# Designing a minibinder for a cyclic nucleotide-binding domain-containing protein

The target is a cyclic nucleotide-binding domain-containing protein from Euteleostomi.

Target sequence: MMRTGLIKHAEYMEFLKSVPTFQGLPEEILSKLADVLEETHYEDGEYIIRQGARGDTFFIISKGKVNVTREDSPSEDPVYLRALGKGDWFGEKALQGEDIRTANVIAAEAVTCLVIDRDSFKHLIGGLEDVSSKGYEDAGAKAK

Starting binder: SESAETRLFLRMLRAAARIARAIKGGKSLSKKEIAAIRERIRAEMAEELGGDPAAVEKLDRQVFNIFNLIYGPQ

Predicted complex (target, then binder):
Amino acid sequence: MMRTGLIKHAEYMEFLKSVPTFQGLPEEILSKLADVLEETHYEDGEYIIRQGARGDTFFIISKGKVNVTREDSPSEDPVYLRALGKGDWFGEKALQGEDIRTANVIAAEAVTCLVIDRDSFKHLIGGLEDVSSKGYEDAGAKAK
Amino acid sequence: SESAETRLFLRMLRAAARIARAIKGGKSLSKKEIAAIRERIRAEMAEELGGDPAAVEKLDRQVFNIFNLIYGPQ
């Protein structure tokens, strides 16, 4: 008797432990991340991220491959930047507070991604809110 | 509710983040800025972990893998 949620959690935990960026995280953090990731699916040729669009989500590829491209100007053809596959991630600028996508990410085959938004990720890993610290966090107040 | 290991990880990450925000208001940091923050935080780690080099190296990797994802170009 298997429950879909328990299988999904165990599969996501195993996958996250295979990704260098996440494999060293404390077990409690990995478990919480596995609980909140959303699975998304894309067909060959489908745009996952469009350059210039607004977005706050971060993607980890669990299956398949994508191509990253960029238009250097609106009138020019996109320039190929790189390919990414299982265990790679993209859209990380959203975690850095940037809402505008800087490149296109296009499925190069059937793709599955595990997705989380910026606020959920920062909350999950310890409340790293994107706040101006001027006026609240004087450098002298953090001595010792 | 949180293990001591998790609390230490989060404390070190928050410390690095506060320095990052003071430098650039939370924007992407240069390679030099990240290295300077990393060096400062490693000193705290060494103090907390009794100078155990293996434990410091592990915690440093844990913290800065996530810190770089949020604050650095990759």
């Amino acid at each position: 008797m298997m429950r879909t949620g328990l299988i999904k959690h165990a599969e996501y935990m195993e996958f996250l432990k295979s990704v260098p960026t996440f494999q060293g995280l404390p077990e409690e953090i990995l478990s919480k991340l596995a609980d909140v990731l959303e699975e998304t699916h894309y067909e060959d040729g489908e745009y996952i991220i469009r350059q210039g669009a607004r977005g706050d989500t971060f993607f980890i590829i669990s299956k398949g491959k994508v191509n990253v491209t960029r238009e250097d100007s609106p009138s020019e053809d996109p320039v190929y930047l790189r390919a990414l596959g299982k265990g790679d991630w993209f859209g990380e600028k959203a975690l850095q507070g940037e809402d505008i996508r800087t490149a296109n990410v296009i499925a190069a085959e059937a793709v599955t991604c595990l997705v989380i938004d910026r606020d959920s990720f920062k909350h999950l890993i310890g409340g790293l809110e994107d706040v101006s610290s001027k006026g609240y966090e004087d450098a002298g107040a953090k001595a010792k | 509710s949180e293990s001591a290991e998790t609390r230490l990880f989060l404390r070190m990450l928050r410390a690095a983040a506060r320095i990052a925000r003071a430098i650039k208001g939370g924007k992407s940091l240069s390679k030099k800025e990240i290295a300077a923050i990393r060096e400062r935080i490693r000193a705290e780690m060494a103090e907390e972990l009794g100078g155990d080099p293996a434990a410091v190296e592990k915690l440093d990797r844990q913290v800065f893998n996530i810190f770089n994802l949020i604050y650095g170009p990759q």

None of these binders has been made or assayed; all structures and binding effects are computed predictions.

## Design 1: S3→N, F9→W, A22→I, Q74→M

Together, these changes are predicted to reduce binding relative to the starting binder, which remains the running best. In the binder's opening loop, S3 makes a backbone hydrogen bond to target E28, whereas asparagine only grazes that residue. Binder W9 covers the same target L25, P26 and I29 as phenylalanine, I22 makes no steady contact, and M74 reaches target E92. The lost bond is a plausible cause.

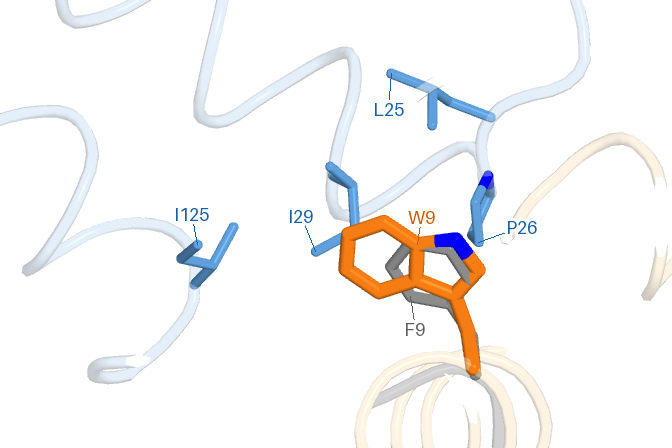
Binder F9→W beside target L25, P26, I29 and I125, with the old side chain gray, the new one orange and target residues blue. These views use one predicted model apiece and draw its polar contacts as dashes; the discussion ignores those that don't recur across predictions.

## Design 2: S3→I, R14→I, A17→T, I66→L

This set is a large predicted loss for binding, and the binder cannot be placed reliably. Binder S3 and R14 originally hydrogen-bond to target E28 and the G126 backbone, respectively, while I66 in helix 3 rests against target F22 and L25. Binder A17 only brushes target L128. With several contacts disturbed at once, no single change can be blamed.

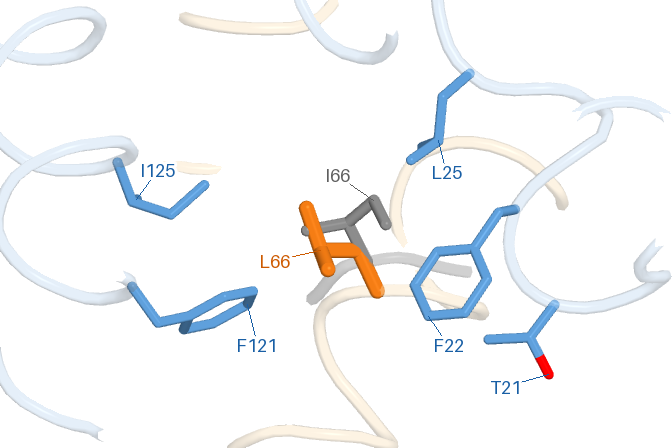
Binder I66→L with target T21, F22, L25, F121 and I125.

## Design 3: E2→Y, L13→Y

Following these changes, the target is expected to be bound better, and this design becomes the running best. Binder E2 hardly reaches target E28 and K32, but tyrosine lies against both and against I29, probably because its ring suits their nonpolar portions. In helix 1, binder Y13 keeps leucine's contact with target I125 but gives up L128.

The pose shifts, adding hydrogen bonds from binder S3 to target E28 and from binder R14 to the target I125 backbone. Both tyrosines are carried forward.

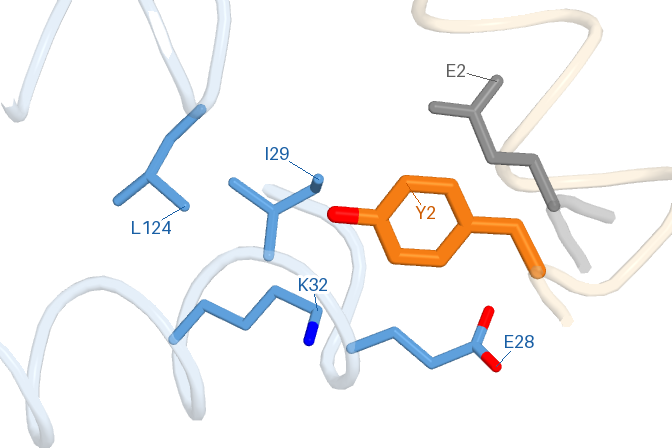
Binder E2→Y with target E28, I29, K32 and L124.

## Design 4: Y2→E, Y13→L, I19→A, A36→E

The modelled effect of this variant is to reduce binding. Binder E2 forms a salt bridge with target K32 in place of tyrosine's broad packing. Binder L13 still meets target I125, but R14 loses its bond to that residue's backbone. Binder positions 19 and 36 make no steady contact. An exposed salt bridge seems a poor exchange for the two rings.

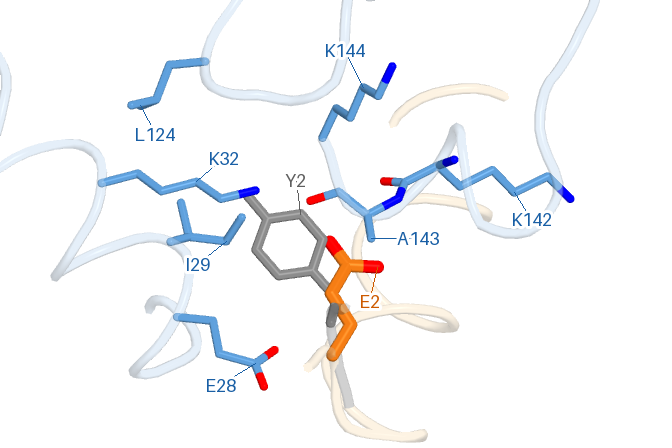
Binder Y2→E with target E28, I29, K32 and L124 among the residues drawn.

## Design 5: S3→V

S3→V is a large loss for predicted binding. Binder S3 holds target E28 through both backbone and side-chain hydrogen bonds, and valine keeps neither. The pose shifts, and binder Y2 comes away from target I29 and K32. Valine has no hydroxyl, and its branching near the backbone may also unsettle this loop.

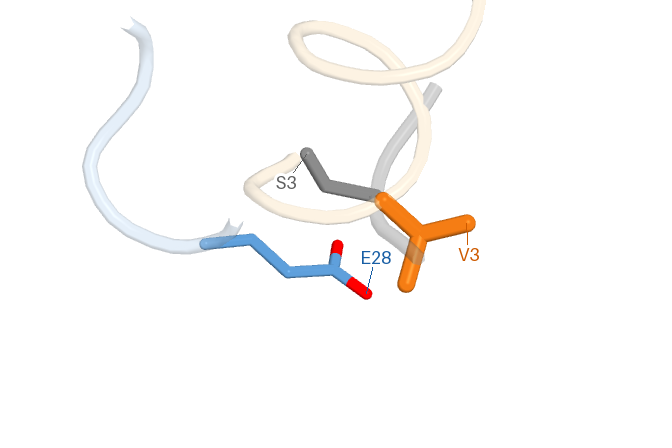
Binder S3→V with target E28.

## Design 6: T6→L, Y13→L, R21→Q, K27→G

After these changes, the target is predicted to be bound far worse, with no dependable pose. Binder T6 in helix 1 fits against target P26, E28 and I29 and hydrogen-bonds to E28, which a leucine side chain cannot do. The binder also gives up the Y13 ring at target I125 and the arginine at target E129, so the cause is uncertain. Binder K27 has no steady contact to lose.

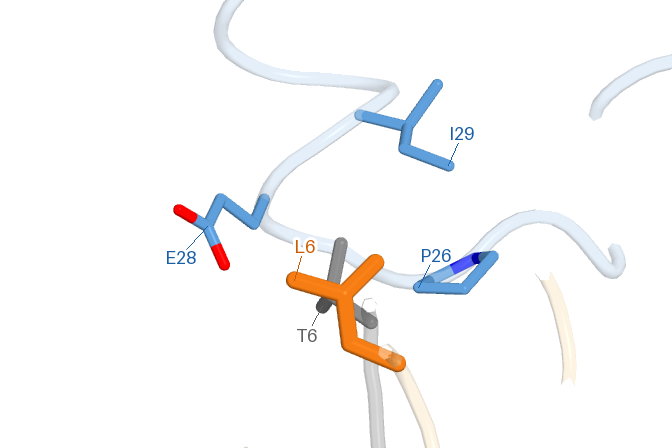
Binder T6→L with target P26, E28 and I29.

## Design 7: F9→N

What F9→N does to predicted binding is reduce it sharply. Binder F9 in helix 1 covers target L25 and P26, whereas asparagine reaches only P26. Binder T6 also stops packing against target E28, and R14 loses its bond to the target I125 backbone. A small polar amide is probably a poor cover for this hydrophobic patch.

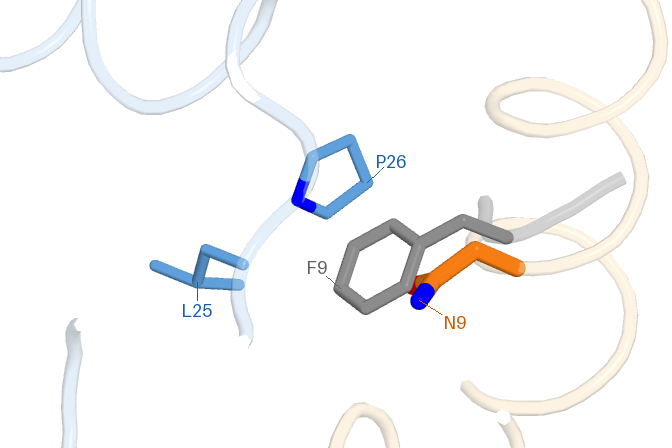
Binder F9→N with target L25 and P26.

## Design 8: Y2→Q, F9→K, K27→F, Y71→R

This combination is a large computed loss for binding and yields no trustworthy pose. It removes the binder's rings from target E28, I29 and K32 and from target L25 and P26. Binder K27 and Y71 have no steady partners beforehand. Design 7 suggests that a charged residue at binder position 9 could be damaging enough alone.

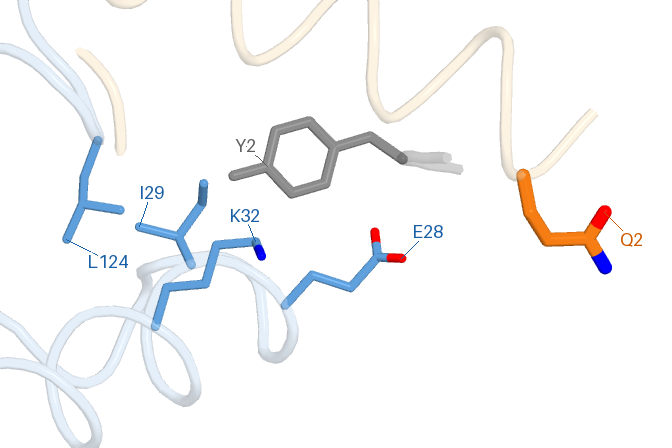
Binder Y2→Q, laid onto the earlier design's pose, with target E28, I29, K32 and L124.

## Design 9: Y13→L, R21→Q, S30→T, I66→F

With these changes, the target is expected to be bound worse than by the running best. Binder F66 extends isoleucine's contacts with target F22 and L25 to F121 and I125. However, the pose shifts, binder L13 meets target L128 instead of I125, and binder R14 loses its bond to I125. Binder Q21 only skims target E129, and T30 has no steady partner. Wider packing at one position does not guarantee a better overall fit.

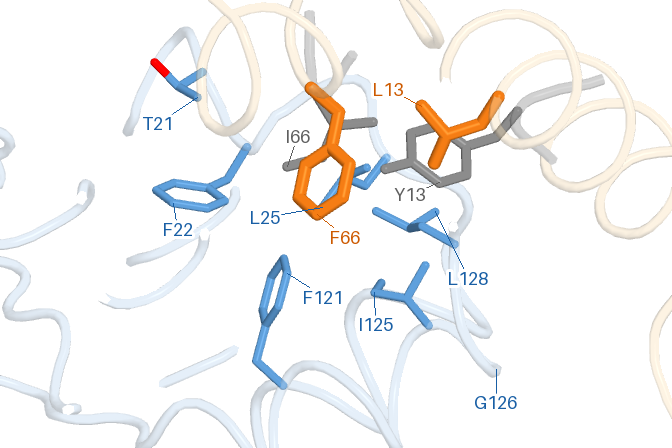
Binder I66→F and Y13→L with target F22, L25, F121, I125 and L128 among the residues drawn.

## Design 10: T6→F, Q62→R

The predicted effect of this pair is to reduce binding greatly, leaving the pose unresolved. Phenylalanine replaces the small binder T6 that hydrogen-bonds to target E28, and arginine replaces binder Q62, which bonds to the target G24 backbone. Either could crowd its site, although design 6 also fares badly with a larger nonpolar residue at position 6.

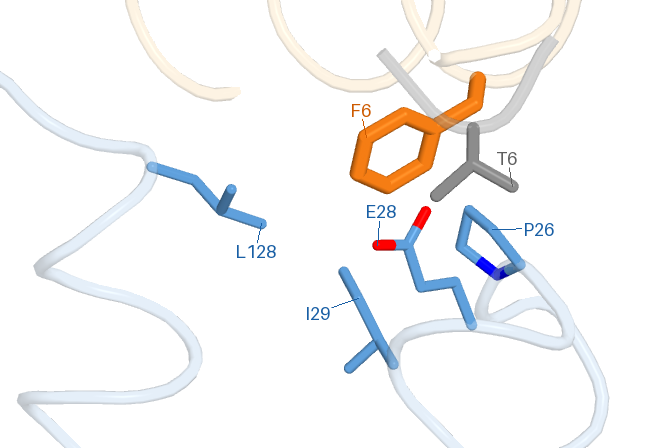
Binder T6→F with target P26, E28, I29 and L128.

## Design 11: L10→I, K27→L

These changes are a predicted loss for binding. Binder L10 in helix 1 packs against target I29, whereas isoleucine only brushes I29 and I125. Binder L27 gains a faint contact with target Q96, and R14 loses its bond to target I125. Leucine and isoleucine are equally large, so shape may matter at position 10.

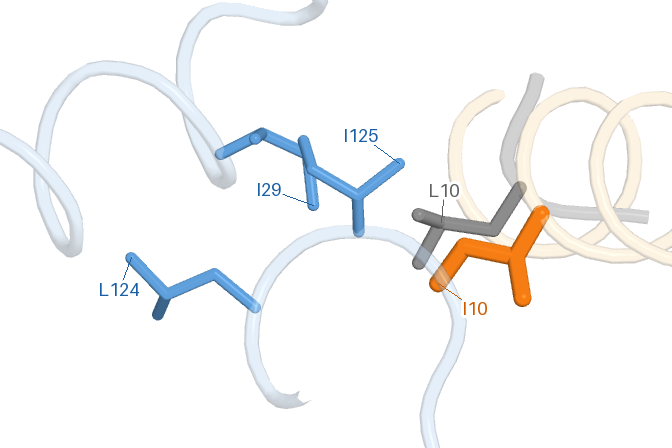
Binder L10→I with target I29, L124 and I125.

## Design 12: S3→D, K27→F

Following this pair, the target is expected to be bound worse. Binder D3 keeps the backbone bond to target E28 but loses serine's side-chain bond and brings two negative charges together. Binder T6 also stops packing against E28. The repulsion probably outweighs the new contacts of binder F27 with target Q96 and G97.

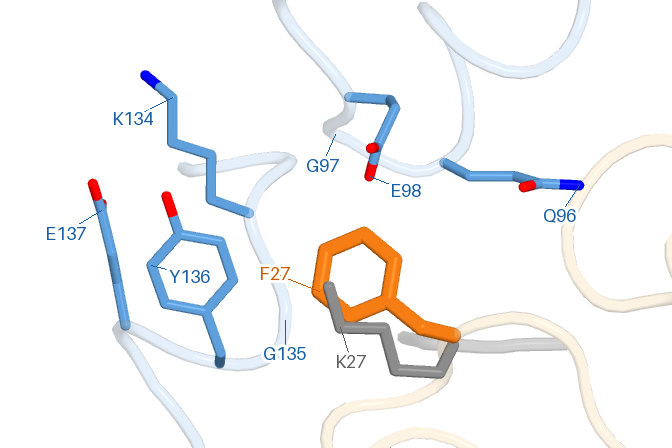
Binder K27→F with target Q96, G97 and E98 among the residues drawn.

## Design 13: Q62→S

What Q62→S does to predicted binding is improve it, so this design becomes the running best. In helix 3, binder S62 still rests against target G24 but lacks glutamine's hydrogen bond to its backbone. The contacts do not explain the gain, though a shorter side chain may fit more easily.

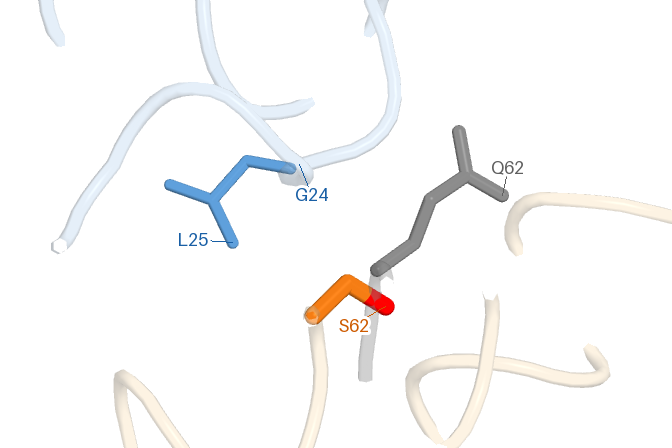
Binder Q62→S with target G24 and L25.

## Design 14: R14→M, R21→E, S62→D, L69→Q

This set is a large predicted loss for binding, with no reliable placement. Binder L69 in helix 3 normally sits in a mostly hydrophobic pocket that includes target F22, F58, W89 and L95, where polar glutamine is likely to be costly. The binder also loses the R14 bond to target I125, gains a charge beside target G24 and reverses one near target D130, so the causes cannot be separated.

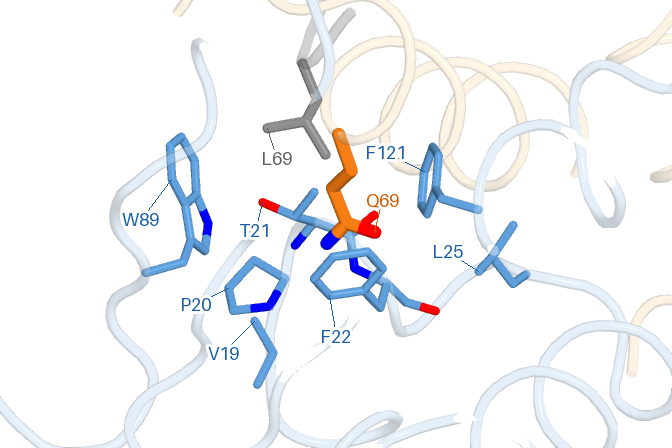
Binder L69→Q, laid onto the earlier design's pose, with target F22, L25, W89 and F121 among the residues drawn.

## Design 15: S3→R, L10→F, R21→E, G50→N

After these changes, the target is predicted to be bound better, and all four pass into the new running best. Binder F10 keeps leucine's contacts with target I29 and I125 and extends to G126 and G127, where the lack of side chains may let a ring lie flat. Binder R3 keeps the backbone bond to target E28, trading serine's side-chain bond for packing and an opposite charge. Binder E21 and N50 make no steady contact.

Binder I66 and L69 also reach target I125 and F121, respectively, although Y2 leaves target I29 and R14 loses its bond to I125. No change is isolated, so none earns sole credit.

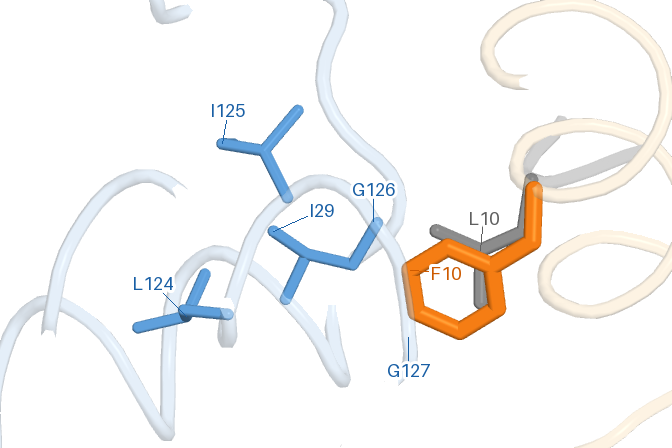
Binder L10→F with target I29, L124, I125, G126 and G127.

## Design 16: Y13→L

The computed effect of Y13→L is to reduce binding severely, and no convincing pose remains. Binder Y13 lies against target I125 and G126, which the smaller leucine presumably covers less well. Leucine does support a pose in the starting binder and in designs 4 and 9, so the need for tyrosine appears to depend on its surroundings.

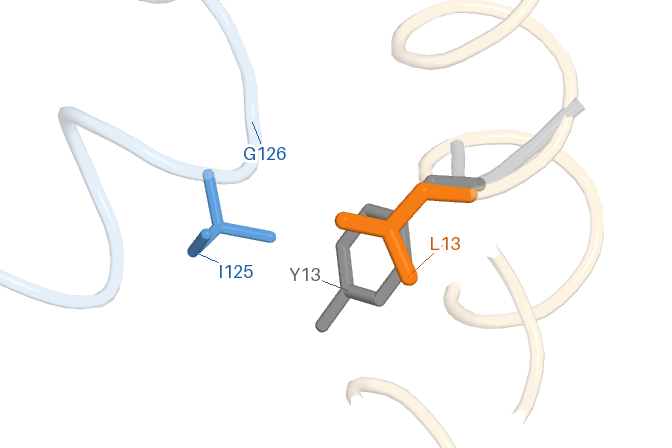
Binder Y13→L, laid onto the earlier design's pose, with target I125 and G126.

## The final binder

Design 15 is the best overall, with a confidently modelled interface and far better predicted binding than the start. It carries E2→Y, S3→R, L10→F, L13→Y, R21→E, G50→N and Q62→S.

Final sequence: SYRAETRLFFRMYRAAARIAEAIKGGKSLSKKEIAAIRERIRAEMAEELNGDPAAVEKLDRSVFNIFNLIYGPQ

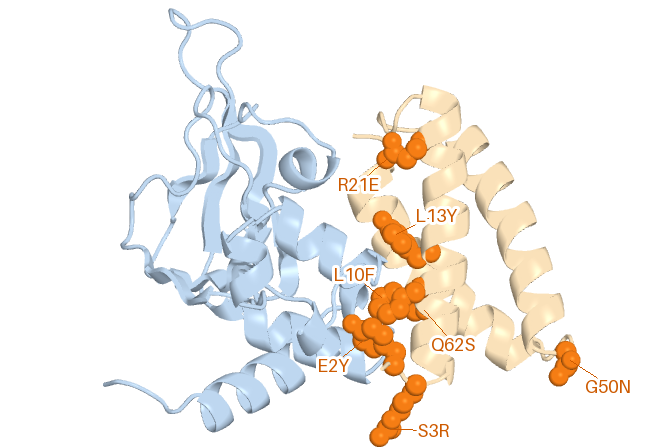
The final complex, with the target pale blue, the binder pale orange and side chains that differ from the start as orange spheres.

## What this target wants from a binder

The predictions favor aromatic rings along helix 1: binder F9 over target L25, P26 and I29, with binder F10 and Y13 against target I125 and G126. Binder R14 adds a hydrogen bond to the neighboring target backbone. Around target E28, they favor tyrosine at binder position 2, serine or arginine at 3, and a small hydrogen-bonding threonine at 6.

In helix 3, binder I66, L69 and I70 supply nonpolar packing to the target surface around F22 and F121, with L69 reaching F58, W89 and L95. Binder N65 bonds to the target P20 backbone, and serine is preferred to glutamine at binder position 62.

The predictions disfavor valine at binder position 3, a polar residue at 9 and, in the final design, leucine at 13. Evidence from combined changes also warns against a negative charge at 3, bulk at 6, isoleucine at 10 and a polar side chain at 69.